# Reading an antibody interface with ribosomal protein uL29

The target is large ribosomal subunit protein uL29 from TACK group archaea, possibly a single domain of it: MPLVRLSELREMDRKSLEDKLLELKRELFRVRVQKAVSGQLDNPSVEKELRKSIARVLTVMRERGYIKPRRRL

The starting binder is an antibody Fv: VH: QVQLQESGPGLVKPSQTLSLSCTVSGGSTPSSNSIFSWIRQYPGKGLEWIGYIASSGNTNYNPSLKSRITISQHTSENQFSLKLNSVTVADTAVYYCARLTIISSSTDIELIWGQGTMVTVSS VL: QSVLTQPPSASGSPGQSVTISCTGTSSDVEGFDFISWYQHHPGKAPKLIISELFPGPSGVPDRFSGSKSGNTASLTVSGLQAEDEAEYYCSSLNDGLISVFGGGTKLTVL

Predicted starting complex, target first:
């Protein structure tokens, strides 16, 4: 189940995209700590979906010039 | 409020096992949802992460040191420990313990370091 | 293993701004590696001053700021003061919570 749809992201302004990125990164960090504490993945798809959602946000931000293109670093 | 204090010998001979303890004191909440780490600073070099033990007992170690490390938790004493086998002069460092806790009611983290303890490996 | 490269030294005059870089050779999931900055005064424990995901401890002046682009993170210290003279370390956490520290940058306030 996708955590965020690309269509939703494309309707967000810069501030909303930045806030979403931070929210997703914080959740990914929380999931990684929970995995370390539990010693196993209770729901292994959650980490993958978070990484995909972060990538979607970054793609939209790059398209709009809010961040540098990947090949330029 | 919460404090971490390293303890152990200041001097260890080469080839022996270095044993350190970290005591967690203060605070009103048990250290659930926590990662307890050891970090060291070699004289003239930067910081090096050694490894951690989670509050569940799960461990993860720096691959370069993994064969010599054991980190253990002693929950009834609010302690965790580091054992480093077969030490050499290269293991001379200030050793720090640290605790990272996720605050369950928020997205915040709490990271607390101990004061550090100097360990010298010398004949 | 990931390597975090920092310049060994940096300097600035009181009131100026200094930027310290931290460049990784870690995996290409840079958006998922969490970067932090520590200030270390000799004889004291390292102090977390900037985290990519979380505000640092209270009492960290607003003149410390962090940024990240590609595989490079930057710490900027504006309005330099004498007490800012210290060693600064970047650190990265990967998906296994394995930490890597940069080699450190000695900041001198002229």
């Amino acid at each position: 189940m996708p955590l965020v749809r690309l269509s939703e992201l494309r309707e967000m302004d810069r501030k909303s995209l930045e806030d979403k990125l931070l929210e997703l990164k914080r959740e990914l960090f929380r999931v990684r700590v929970q995995k370390a504490v539990s010693g196993q993945l209770d729901n292994p798809s959650v980490e993958k979906e978070l990484r995909k959602s972060i990538a979607r946000v970054l793609t939209v931000m790059r398209e709009r010039g809010y961040i540098k293109p990947r090949r330029r670093l | 409020q919460v404090q971490l204090q390293e303890s152990g010998p200041g001097l260890v001979k080469p080839s022996q096992t270095l044993s350190l303890s970290c005591t967690v004191s203060g605070g009103s909440t048990p250290s659930s949802n926590s990662i307890f780490s050891w970090i060291r600073q070699y004289p003239g070099k930067g910081l090096e992460w050694i490894g951690y033990i989670a509050s569940s007992g799960n461990t993860n170690y720096n691959p370069s040191l993994k064969s010599r490390i054991t980190i253990s938790q002693h929950t009834s004493e609010n302690q965790f420990s580091l054992k480093l086998n077969s030490v050499t002069v290269a293991d001379t460092a200030v050793y720090y313990c640290a605790r990272l806790t996720i605050i369950s009611s928020s997205t915040d983290i709490e990271l607390i370091w101990g004061q550090g303890t100097m360990v010298t490996v010398s004949s | 293993q990931s390597v975090l490269t920092q310049p060994p030294s940096a300097s600035g005059s009181p009131g100026q701004s200094v930027t310290i870089s931290c460049t990784g050779t870690s995996s290409d999931v840079e958006g998922f590696d969490f970067i932090s900055w520590y200030q270390h005064h000799p004889g004291k424990a390292p102090k977390l001053i900037i985290s990519e995901l979380f505000p640092g401890p209270s009492g960290v002046p607003d003149r410390f700021s962090g940024s990240k682009s590609g595989n490079t993170a930057s710490l900027t210290v504006s309005g330099l003061q004498a007490e800012d003279e210290a060693e600064y370390y970047c650190s990265s956490l990967n998906d296994g919570l394995i930490s890597v520290f940069g080699g450190g940058t000695k900041l001198t306030v002229l």

The site is largely helical. The target's Leu28, Phe29, Val33 and Val37 offer hydrophobic surface, flanked by positively charged Lys25, Arg26, Arg32 and Arg51. All structures and binding effects here are computed, not measured.

Binder residues are marked heavy or light, and unmarked residues belong to the target. Numbering is sequential along each chain rather than following an antibody scheme.

## 1. Heavy S104N + S106A

Both serines lie in CDR-H3 and only graze Arg30. Our model estimates that the pair leaves binding about the same.

Heavy Asn104 makes no lasting contact, while heavy Ala106 brushes Glu27 and Arg30. These positions seem too peripheral to matter much, and the starting design stays.

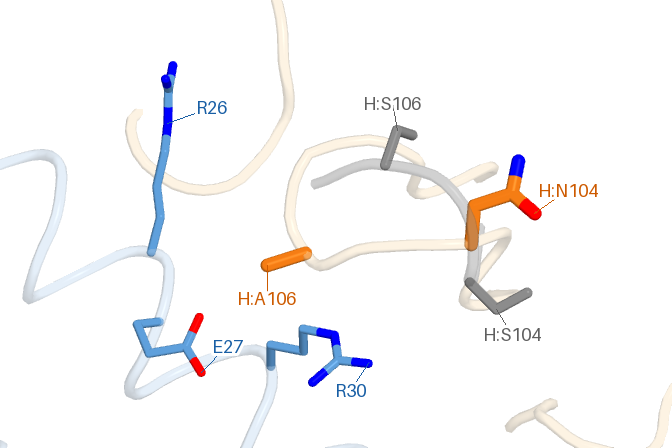
Heavy S104N + S106A near Glu27 and Arg30, with old side chains in gray, new ones in orange and target residues in blue. The close-ups each come from a single predicted structure, whose polar contacts are dashed; some don't hold up in repeat predictions, and the text doesn't count them.

## 2. Heavy S56N + light L93H

Heavy Ser56 in CDR-H2 rests on Val37 and hydrogen-bonds to its backbone, and light Leu93 in CDR-L3 lies against Phe29. Where these changes are made, predicted affinity is roughly preserved.

Asparagine keeps the hydrogen bond and histidine still meets Phe29, so each apparently does its predecessor's job. Neither is carried forward.

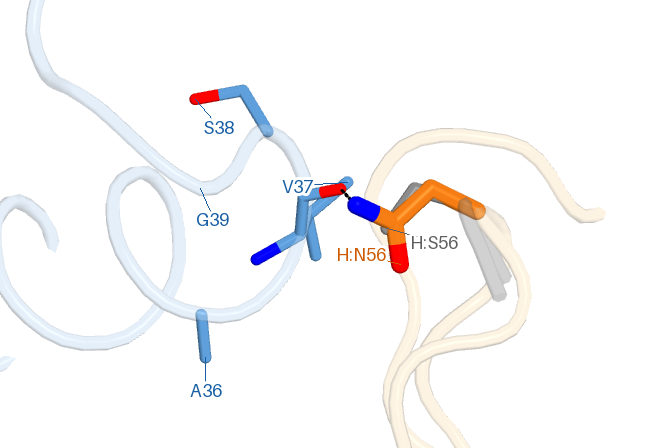
Heavy S56N beside Ala36, Val37 and Ser38.

## 3. Light F34L + G96D

Light Phe34 in CDR-L1 covers Lys25, Leu28 and Phe29, while light Gly96 in CDR-L3 has no consistent contact. The affinity prediction is an improvement over the running best.

Light Leu34 still meets Lys25 and Phe29, and light Asp96 forms a salt bridge with Arg32. A trimmer hydrophobe and a complementary charge could each help, though this mutant cannot separate them. Both are kept.

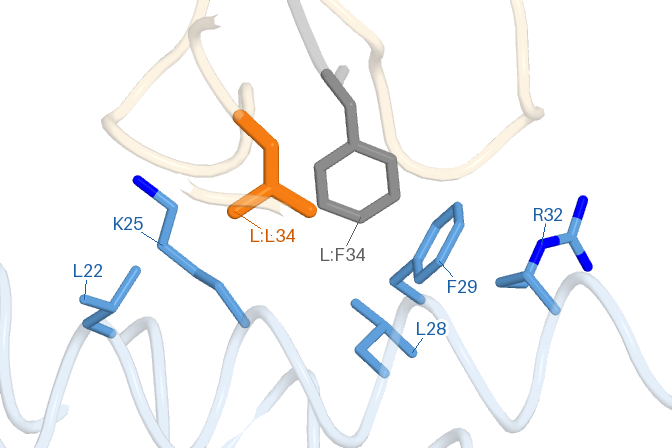
Light F34L with Lys25, Leu28 and Phe29.

## 4. Heavy I35M + light F32G

Heavy Ile35 in CDR-H1 now touches Val33, and light Phe32 in CDR-L1 sits against Leu28 and Ile54. Here the pair raises predicted binding.

Heavy Met35 stays on Val33, and light Gly32 only skims Leu21 and Lys25. The gains appear elsewhere: light Glu30 reaches Ile67 and hydrogen-bonds to the Lys68 backbone, and light Asp95 pairs with Lys25. Removing the ring may let CDR-L1 settle differently, although the methionine may contribute too. This becomes the running best.

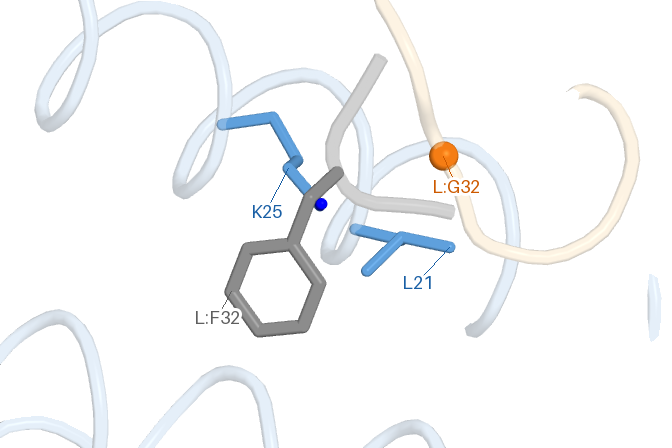
Light F32G near Leu21 and Lys25.

## 5. Light L34F

Light Leu34 lies against Lys25 and Phe29. Our model estimates that restoring phenylalanine greatly diminishes binding.

The ring touches the same residues, but light Glu30 loses Ile67 and Lys68, and heavy Ala54 leaves Val37. The extra bulk probably disturbs how the binder sits. This single change shows a preference for leucine in the current background, so leucine stays.

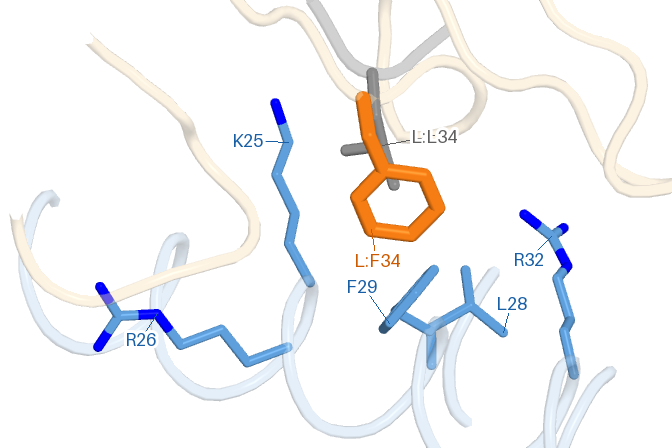
Light L34F beside Lys25 and Phe29.

## 6. Heavy T107V + light L34N

Heavy Thr107 in CDR-H3 grazes Arg30, and light Leu34 again starts on Lys25 and Phe29. Where this pair is introduced, predicted affinity slips.

Heavy Val107 settles on Arg30, but light Asn34 leaves Phe29 and scarcely reaches Lys25. The light Glu30 contacts and the light Asp95 bridge to Lys25 also disappear. A polar amide plausibly suits this hydrophobic spot poorly, though the valine's share is unknown. Both changes are dropped.

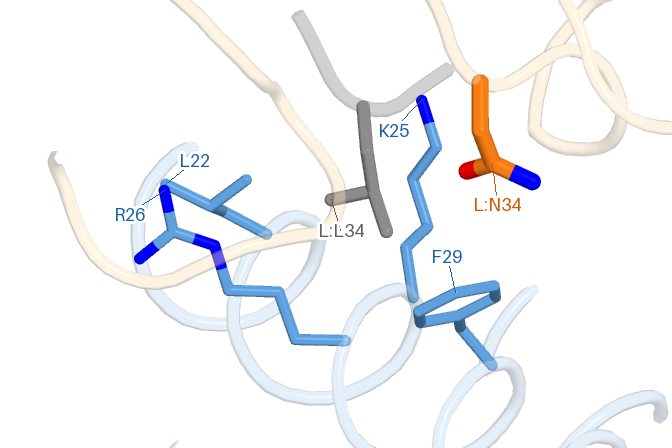
Light L34N near Lys25 and Phe29.

## 7. Light G31M + G32A

Both CDR-L1 glycines skim Leu21 and Lys25, and light Gly31 also brushes Leu58. The prediction is a decline from the running best.

The binder shifts, placing light Met31 on Phe29 and Arg32 and leaving light Ala32 without a stable partner. The light Glu30 contacts and the light Asp95 bridge to Lys25 are lost. The loop may not accommodate both side chains in its earlier position, and the glycines stay.

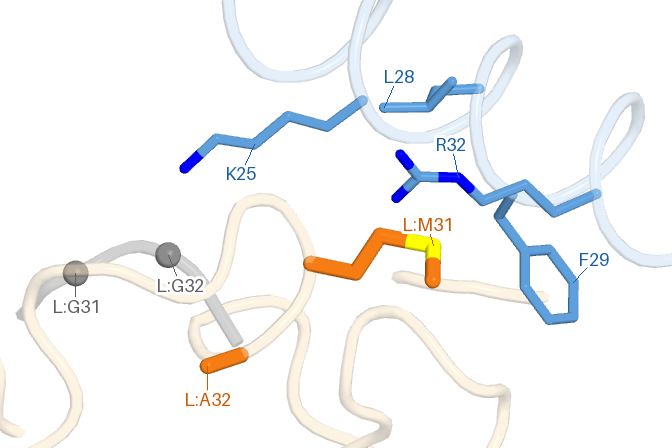
Light G31M + G32A with Lys25, Phe29 and Arg32.

## 8. Heavy S34V + S56L

Heavy Ser34 in CDR-H1 just reaches Val37. Heavy Ser56 now lies against Val37 and Ser38, hydrogen-bonds to the Ala36 backbone, and shares a backbone hydrogen bond with Val37. Here the changes lower predicted binding.

Heavy Val34 remains marginal, while heavy Leu56 keeps the packing but neither hydrogen bond. Since asparagine was tolerated earlier, this exposed target backbone probably favors a polar partner. The pair is set aside.

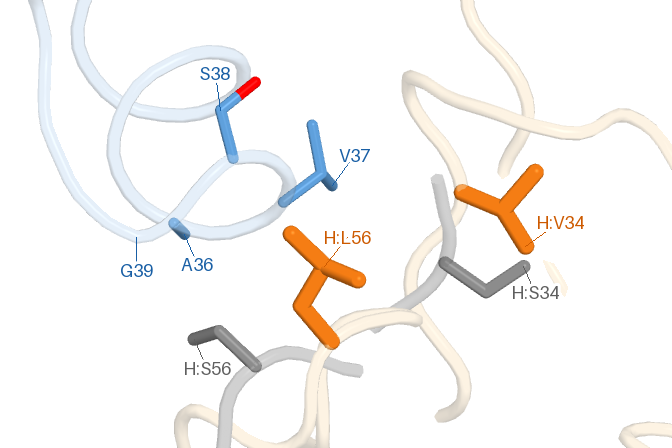
Heavy S34V + S56L around Ala36, Val37 and Ser38.

## 9. Light E52L + L53F

In CDR-L2, light Glu52 touches Leu22 and hydrogen-bonds through its backbone to Arg26, while light Leu53 meets Phe29. Our model estimates that the pair diminishes binding.

Light Leu52 keeps the hydrogen bond but loses Leu22, and light Phe53 gains no new partner. Lost packing or lost negative charge beside a basic surface could be responsible. Neither change is kept.

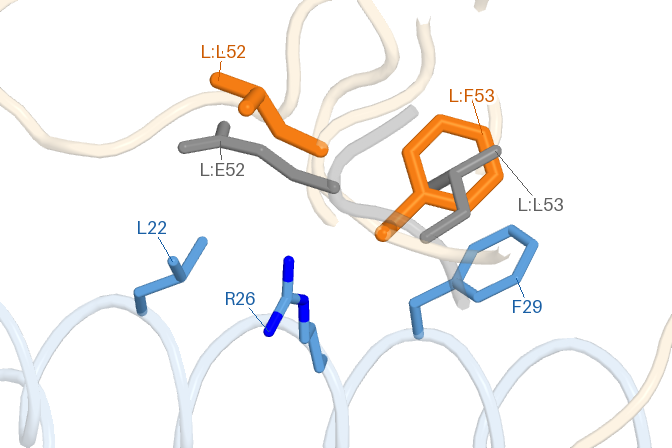
Light E52L + L53F with Leu22, Arg26 and Phe29.

## 10. Light E30M + D33T

Light Glu30 rests on Ile67 and hydrogen-bonds to the Lys68 backbone, while its CDR-L1 neighbor light Asp33 grazes Lys25. Where both are replaced, predicted affinity falls.

Light Met30 keeps Ile67 but cannot supply that hydrogen bond, and light Thr33 remains marginal. Removing two negative charges may add to the cost. The running best stands.

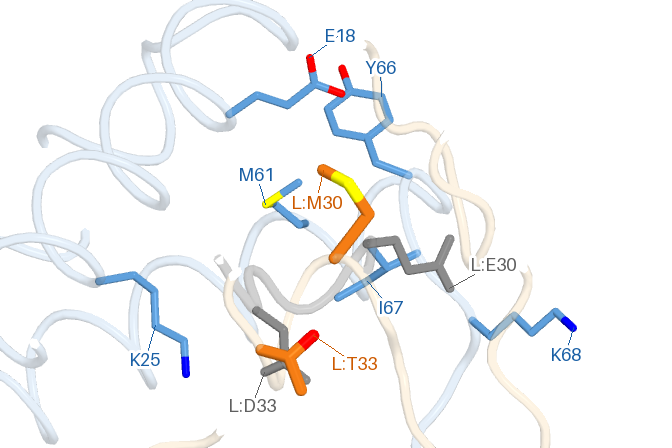
Light E30M + D33T near Lys25, Ile67 and Lys68.

## 11. Heavy A54V + light G31W

Heavy Ala54 in CDR-H2 fits against Ala36 and Val37, and light Gly31 skims Leu21, Lys25 and Leu58. The predicted affinity drops below the running best.

Heavy Val54 keeps the same partners, and light Trp31 spreads over Leu21, Leu58, Met61 and Ile67. Yet light Glu30 loses its hydrogen bond, light Asp95 leaves Leu28, and heavy Ser56 leaves Ser38. Added bulk at either position may displace neighbors, so broader packing need not pay. Both changes are discarded.

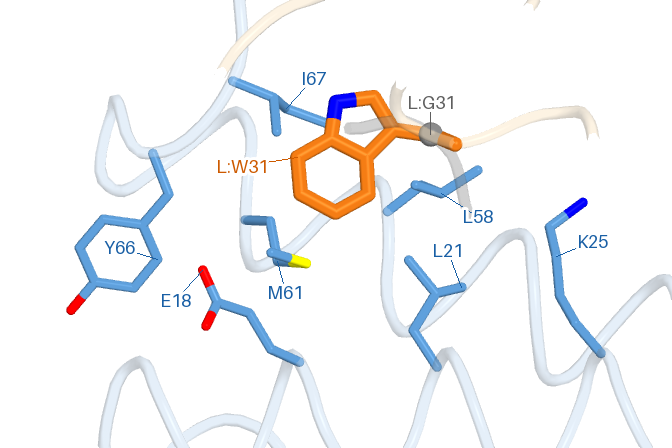
Light G31W among Leu21, Leu58, Met61 and Ile67.

## 12. Heavy N33W + light L34W

Heavy Asn33 in CDR-H1 brushes Val37, and light Leu34 contacts Lys25 and Phe29. Here the changes sharply lower predicted binding.

Heavy Trp33 covers Gln34 and Val37, while light Trp34 adds Leu28 and a hydrogen bond to the Lys25 backbone. Meanwhile CDR-H2 loses packing on Ala36, and its hydrogen bonds to Val37 are partly lost and rearranged. Either ring could be responsible, but the result echoes phenylalanine at light 34. Neither is retained.

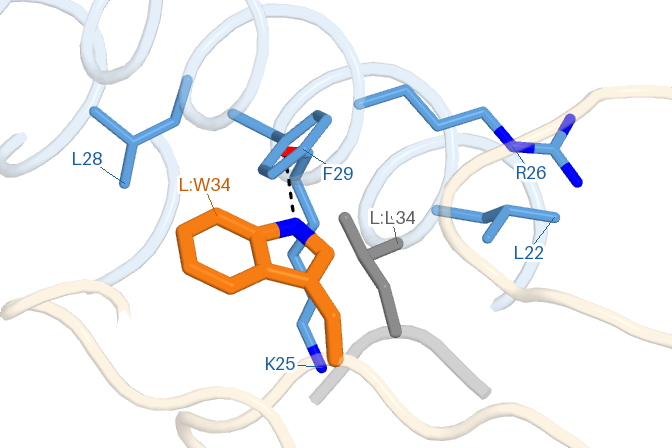
Light L34W with Lys25, Leu28 and Phe29.

## 13. Light E52Q + D96E

Light Glu52 contacts Leu22 and Arg26, and light Asp96 now bridges Arg32 and Arg51. Our model estimates that the pair weakens binding.

Light Gln52 preserves its contacts, but light Glu96 loses both salt bridges and merely grazes Arg32. The longer side chain probably misplaces its charge, and neutralizing light 52 may also cost something. The running best is unchanged.

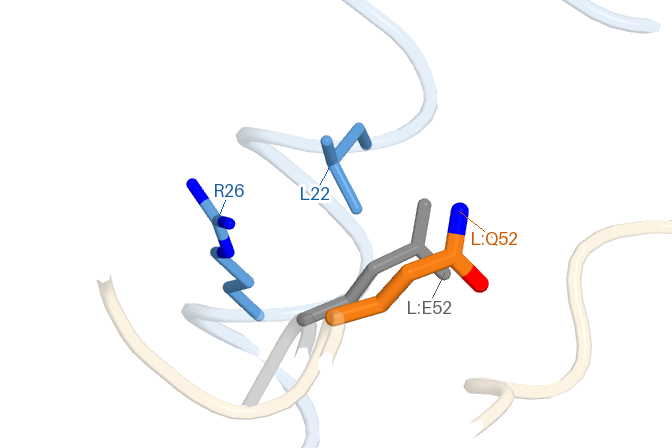
Light E52Q beside Leu22 and Arg26.

## 14. Light G31T

Light Gly31 has only glancing contact with Leu21, Lys25 and Leu58. Where threonine replaces it, predicted affinity climbs.

Light Thr31 packs against Leu58, with no contacts lost elsewhere. It seems large enough to reach this patch without the disruption seen in the methionine and tryptophan mutants. The change is carried forward.

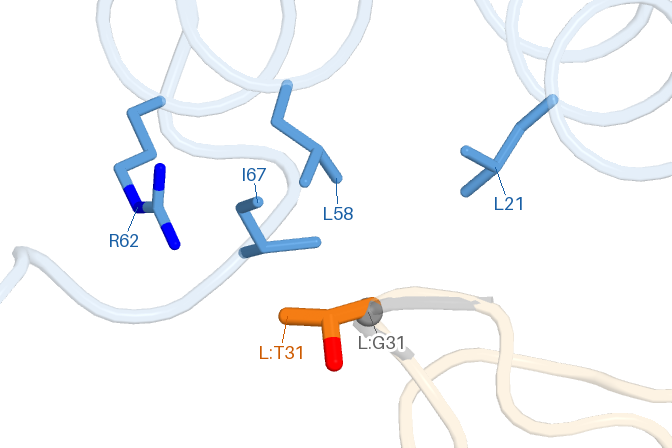
Light G31T near Leu21 and Leu58.

## 15. Light P55L

Light Pro55 in CDR-L2 makes no lasting target contact. The prediction shows little departure from the running best.

Light Leu55 reaches Arg26 and heavy Ser106 gains a backbone hydrogen bond to Arg30, but heavy Thr107 loses its packing there. These effects may cancel, and proline stays.

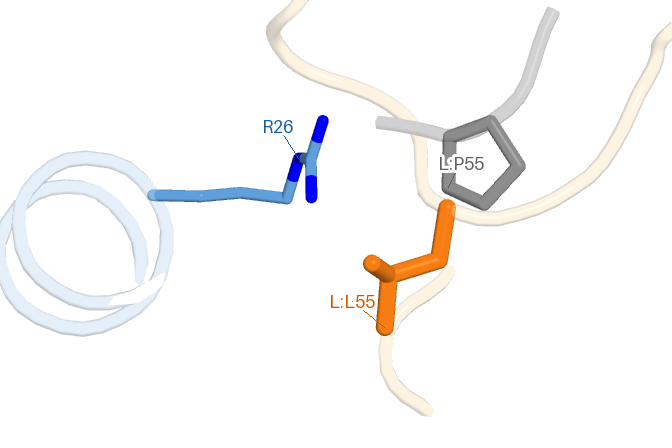
Light P55L beside Arg26.

## What this target wants from a binder

The overall best is mutant 14, carrying heavy I35M and light G31T + F32G + F34L + G96D. It is predicted to bind far better than the start, with moderate confidence in the modelled interface.

Its sequence is: VH: QVQLQESGPGLVKPSQTLSLSCTVSGGSTPSSNSMFSWIRQYPGKGLEWIGYIASSGNTNYNPSLKSRITISQHTSENQFSLKLNSVTVADTAVYYCARLTIISSSTDIELIWGQGTMVTVSS VL: QSVLTQPPSASGSPGQSVTISCTGTSSDVETGDLISWYQHHPGKAPKLIISELFPGPSGVPDRFSGSKSGNTASLTVSGLQAEDEAEYYCSSLNDDLISVFGGGTKLTVL

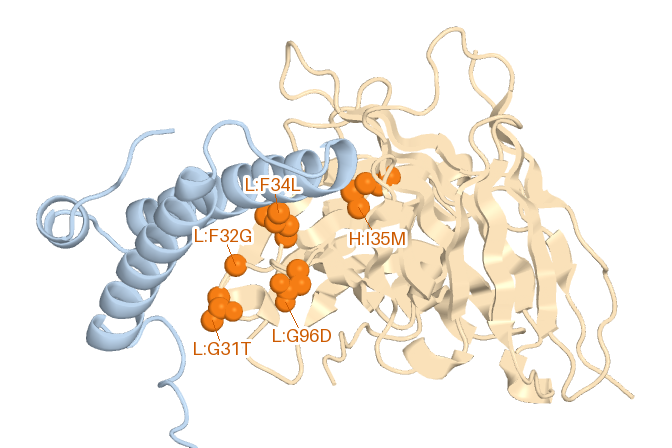
The final complex, with the target in pale blue, the binder in pale orange and side chains that differ from the start as orange spheres.

The predictions favor moderate-sized hydrophobes over the central helix: light Leu34, Leu53, Leu93 and Leu97 on Phe29, and heavy Met35 and Ile102 on Val33. Around them, they favor well-placed acids, with light Asp95 pairing with Lys25 and Arg51, light Asp96 with Arg32, and light Glu30 bonding to the Lys68 backbone.

At the edges, compact residues fare well in the models: light Thr31 against Leu58, glycine at light 32, and heavy Ala54 with polar heavy Ser55 and Ser56 along Ala36 to Ser38.

The clearest thing to avoid is an aromatic ring at light 34. Paired changes also argue, less directly, against asparagine there, large side chains at light 31, leucine at heavy 56, a longer acid at light 96, and loss of the acids at light 30 and 52.